Q: How can a small helical binder hold a site where greasy side chains sit among lysines and acids? The target is an AAA family ATPase from Bacteroidales.

Target sequence: MKTCVFITGTNSVGKTTLAKALIERFGGIKETAKELTFCNDSRVCFAGRYRDENRFGGVDALNCTRVLPDVVAKGLERCEVIFCEGSYLDTFGMNLTDAMFKAQRHLIVFLYADSKTIHSRLLLRGKKGVSYQTLPKQKRACQAAGKWAEIGVPVLCFNTGIMTVEEEIEQICIKLRSICKNG

Starting 70-residue minibinder: MYDDNLDVMIMSFMLSFIIKRNKKKFQKMSEEEQDKFLTDFIENRLGKFGMKFDEDQKKELKEALKEELN

A: It has to cover the nonpolar surface while accommodating the charges. The binder's first helix lies across the target's Phe110, Tyr112 and Cys142 and runs toward Lys147 and Glu150, while binder Phe49 rests against a target strand. All structures and binding effects here are computed estimates, untested by experiment.

Q: The first step is S16D. Assuming that variant were built, would it beat the starting design?

A: Probably not; they'd be even. Binder Ser16 only grazes the target's Gln143. Aspartate adds a hydrogen bond to it, but water may compete for that bond, so the start remains the current lead.

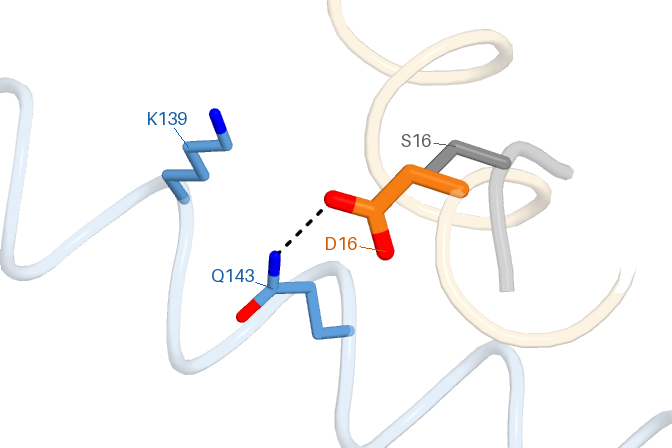
S16D near target Lys139 and Gln143, with the old side chain gray, the new one orange and target residues blue. Throughout, dashed lines are the polar contacts of just the one model drawn; some don't hold up in repeat predictions, and the text doesn't count them.

Q: Does the variant with M9L, F17W and R21K bind more tightly?

A: No, predicted binding is essentially unchanged. Trp17 keeps phenylalanine's contact with target Lys147 and adds Glu150, but Leu9 withdraws from target Leu135, and Lys21 loses arginine's salt bridge to Glu150. Gains and losses may cancel.

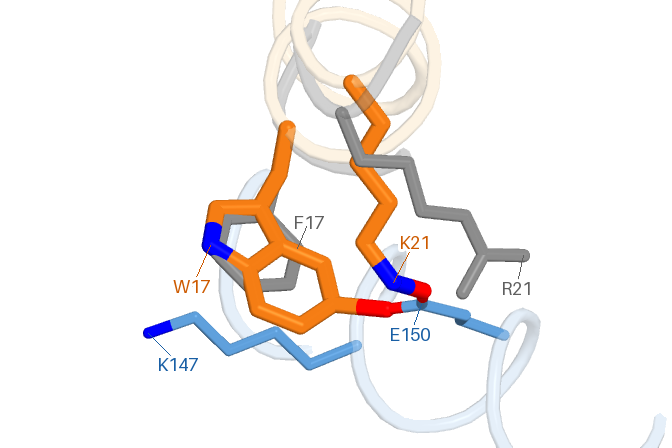
F17W and R21K beside target Lys147 and Glu150.

Q: Could R21N cost the binder some grip?

A: No, the modelled grip stays as before. The shorter, neutral asparagine only brushes target Glu150, suggesting that the salt bridge contributes little in this design.

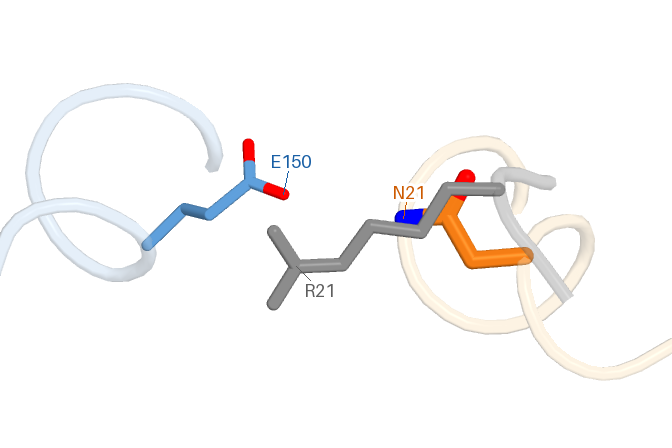
R21N beside target Glu150.

Q: Would S16A, if built, beat the current lead?

A: Probably not; expect a tie. Alanine gives up serine's faint contact with target Gln143. Taken with the aspartate result, position 16 seems to matter little.

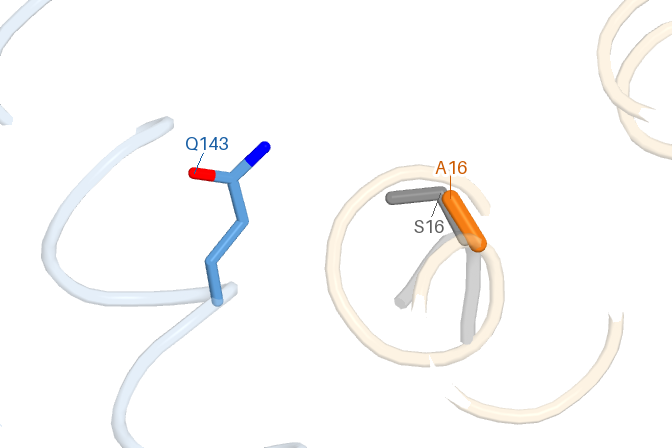
S16A near target Gln143.

Q: Does F13L make binding tighter?

A: Yes, it is predicted to, and becomes the current lead. Leucine meets target Lys139 and Cys142 just as phenylalanine does. Elsewhere, binder Ile10 now reaches Phe110, Met14 reaches Val155 and Phe17 reaches Gln143. Removing the bulky ring plausibly lets the helix settle closer.

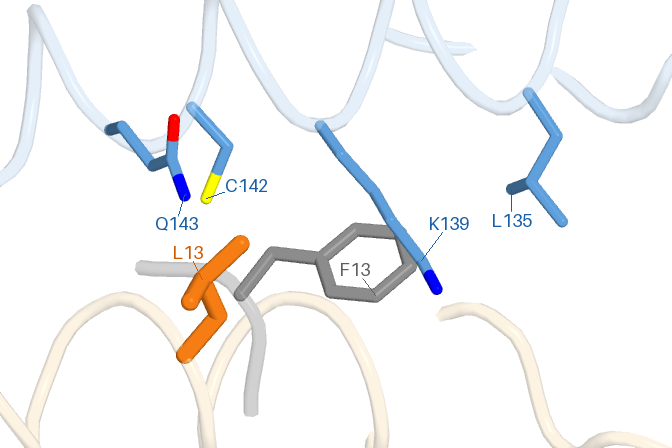
F13L among target Leu135, Lys139, Cys142 and Gln143.

Q: Could F17E loosen the hold?

A: No, the computed hold tightens, and the mutation is kept. Glutamate lies against target Gln143, Gly146 and Lys147, as the ring did. An acid probably suits this polar, positively charged patch, although no salt bridge appears. Binder Asp7 and Ile18 gain packing against Tyr112 and Glu150 respectively, while binder Met51 leaves Cys157.

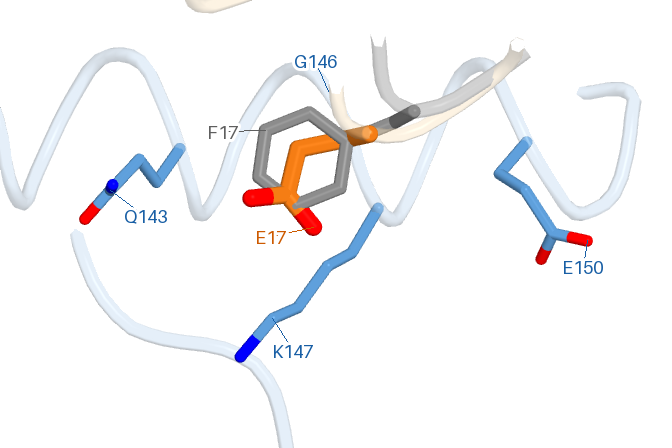
F17E with target Gln143, Gly146, Lys147 and Glu150.

Q: Suppose the next step combines M1S, I10V and M14I. Would it outdo the current lead?

A: Most likely, yes, and all three carry forward. Position 1 stays clear of the target. Val10 preserves the contacts with target Phe110, Tyr112 and Cys142, while Ile14 keeps Cys142 and Gly146 but covers less than methionine. Compact, branched side chains may fit better, but the contacts don't explain the gain, and no single mutation can take the credit.

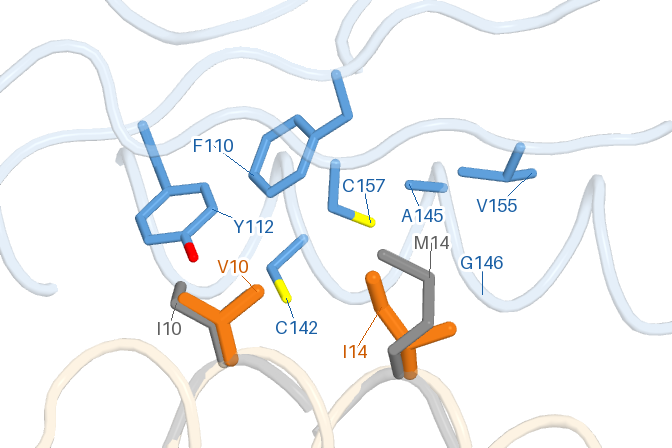
M14I and I10V facing target Phe110, Tyr112, Cys142 and their neighbors.

Q: Is binding tighter with L15M, R21K and K23Q?

A: No, it is predicted to stay about level. Binder positions 15 and 23 make no lasting target contact before or after, and this time Lys21 preserves the salt bridge to target Glu150.

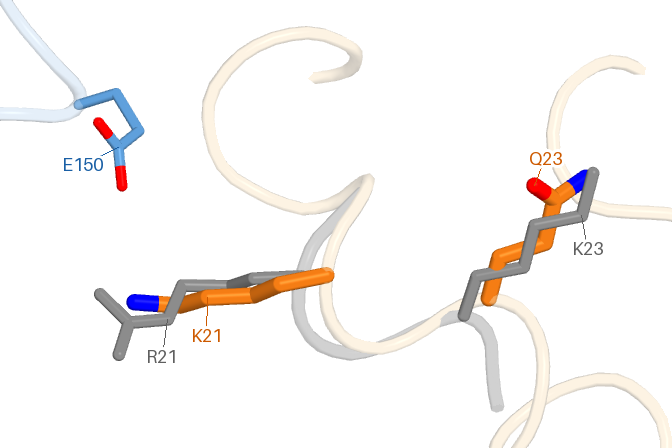
R21K and K23Q, with target Glu150.

Q: Could V10L, R21Y and F49R together cost any grip?

A: Yes, the predicted grip loosens sharply, and no reliable bound arrangement emerges. In the current lead, Val10 sits in the nonpolar center, Arg21 pairs with target Glu150, and Phe49 covers target Ala149, Val155 and Cys157 while making a backbone hydrogen bond to Cys157. Putting a charge on that greasy patch is a likely culprit, though the mutations aren't separated.

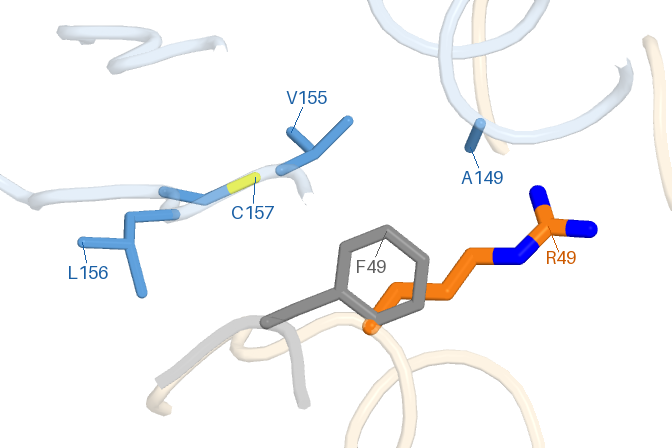
F49R by target Ala149, Val155, Leu156 and Cys157.

Q: Would a variant built with D7E, E17T and I18T come out ahead?

A: Probably not; it would fall far short, and it docks differently. Glu7 loses aspartate's hydrogen bonds to target Tyr112 and Asn159. Thr17 leaves Gly146 and Lys147 and merely skims Ala149, while Thr18 loses isoleucine's contacts with Ala149 and Glu150. Both ends of the helix's binding face change, so the blame can't be assigned.

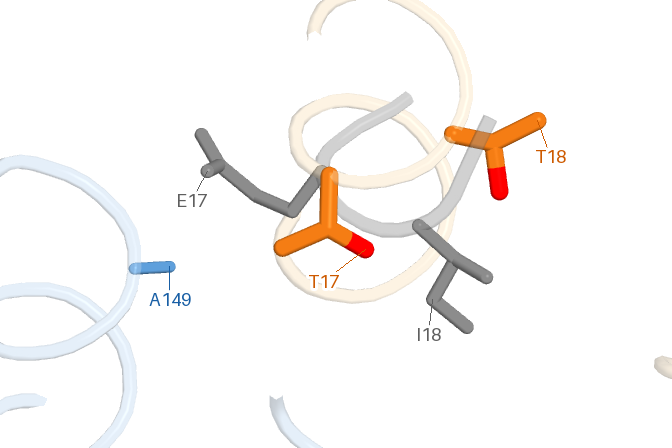
E17T and I18T near target Ala149, with the old binder laid onto the new pose.

Q: Does E55K strengthen binding?

A: No, the prediction hardly moves. Position 55, on the binder's third helix, has no stable target contact with either charge.

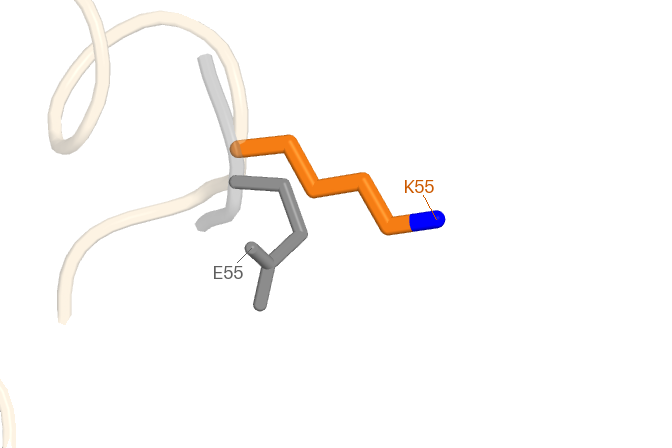
E55K, with no target residue close enough to draw.

Q: Might I14P weaken the grip?

A: Yes, the modelled grip is far weaker. The binder shifts, and position 14 trades target Cys142 for Glu150 while still touching Gly146. Proline lacks the backbone NH that a helix needs, so it probably distorts the main binding helix.

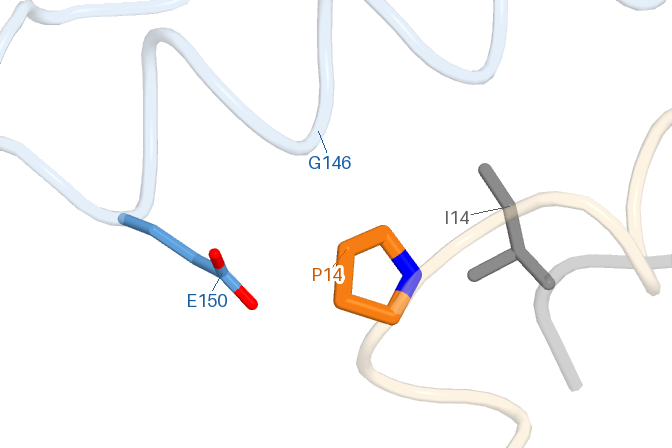
I14P near target Gly146 and Glu150, with the old binder laid onto the new pose.

Q: If L6I, R21K and M51V were built in, would they beat the current lead?

A: Most likely, yes, and this variant takes over. Ile6 keeps target Tyr112 and Asp114 but drops Ala113, Lys21 retains the Glu150 salt bridge, and Val51 leaves Tyr112 to graze Cys157. Binder Asp3 now rests against Asp114 and hydrogen-bonds to the side chain and backbone of target Ser115. That new anchor may explain the gain, though which mutation brings it about is unclear.

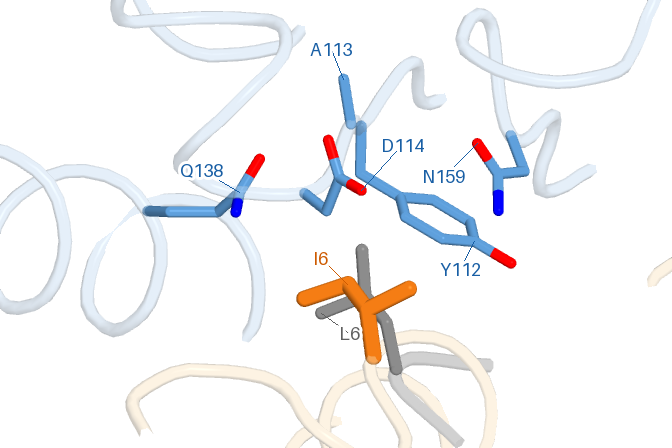
L6I among target Tyr112, Ala113, Asp114, Gln138 and Asn159.

Q: Does restoring three starting residues, through I6L, V10I and I14M, tighten binding?

A: No, predicted binding is weaker. Leu6 regains target Ala113, Ile10 matches valine's contacts, and Met14 adds Val155, but binder Asp3 loses its packing against Asp114. Touching more of the target need not mean fitting it better, and the compact set seems preferable as a group.

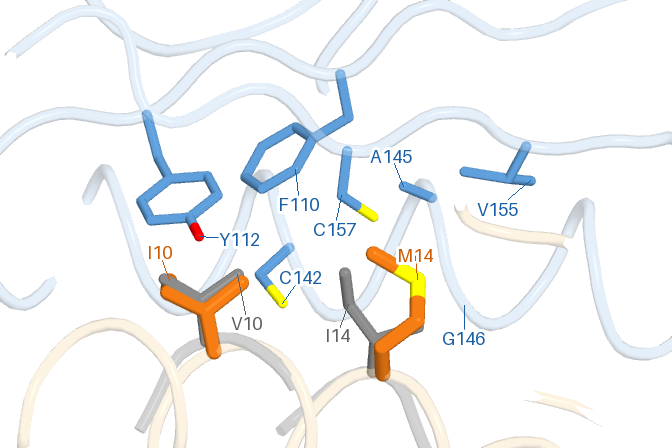
I14M and V10I facing target Phe110, Tyr112, Cys142 and their neighbors.

Q: Could E17D give up some of the hold?

A: Yes, the computed hold slackens. Glutamate lies along target Gln143, Gly146 and Lys147, whereas aspartate, one carbon shorter, only skims Lys147 and Glu150. Extra packing between binder Lys21 and Glu150 doesn't compensate. The charge is the same, so reach appears to matter.

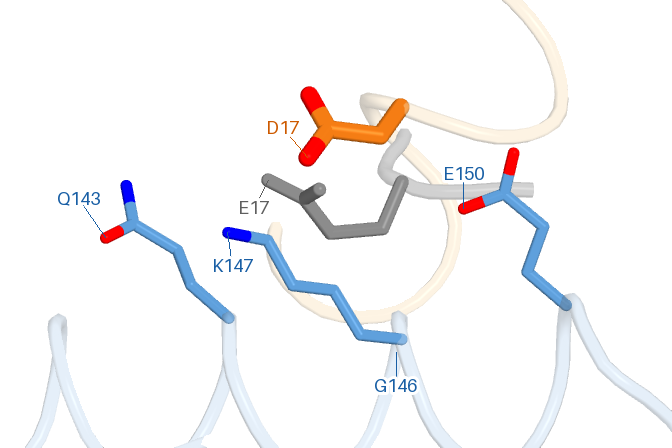
E17D with target Gln143, Gly146, Lys147 and Glu150.

Q: Would I18L, K21E and K48L together surpass the current lead?

A: Probably not; they'd fall far behind, with no dependable placement on the target. In the current lead, Ile18 meets target Ala149 and Glu150, Lys21 pairs with Glu150, and Lys48 lightly touches Val155, Leu156 and Lys175. Since neutral Asn21 is tolerated in an earlier step, repulsion between Glu21 and Glu150 is more plausible than simple loss of the bridge, but either leucine could contribute.

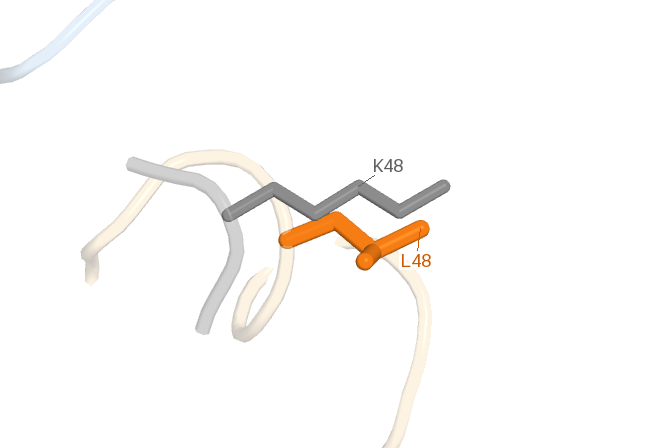
K48L, with the variant laid onto the earlier design's pose and no target residue close enough to draw.

Q: Which design is best overall?

A: The one carrying M1S, L6I, I10V, F13L, M14I, F17E, R21K and M51V. It is predicted to bind far better than the start, with a confidently modelled interface.

Final sequence: SYDDNIDVMVMSLILSEIIKKNKKKFQKMSEEEQDKFLTDFIENRLGKFGVKFDEDQKKELKEALKEELN

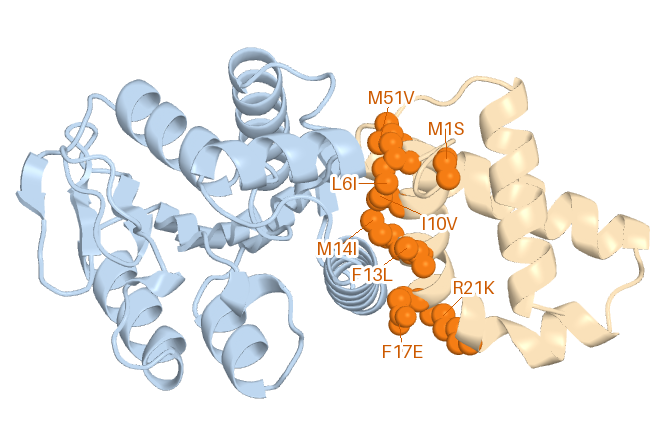
The final complex, with the target pale blue, the binder pale orange and side chains that differ from the start as orange spheres.

Q: So what does this target want from a binder?

A: The predictions favor an unbroken helix with compact nonpolar side chains: Ile6, Val10, Leu13 and Ile14, covering the surface around target Phe110, Tyr112 and Cys142. Binder Met9 and Ile18 extend that face to Leu135 and Ala149, and Phe49 covers Val155 and Cys157.

Around the edges, they favor binder Asp3 and Asp7 hydrogen-bonding to target Ser115, Tyr112 and Asn159, and a full-length glutamate at 17 beside Lys147. A basic residue at 21 suits Glu150 but seems optional, and binder positions 16 and 55 offer little.

They disfavor proline at 14, an aromatic ring at 13 and a shortened acid at 17. Charge at 49, an acid at 21 and changes at 7 or 18 also look risky, though that evidence comes only from combined mutations.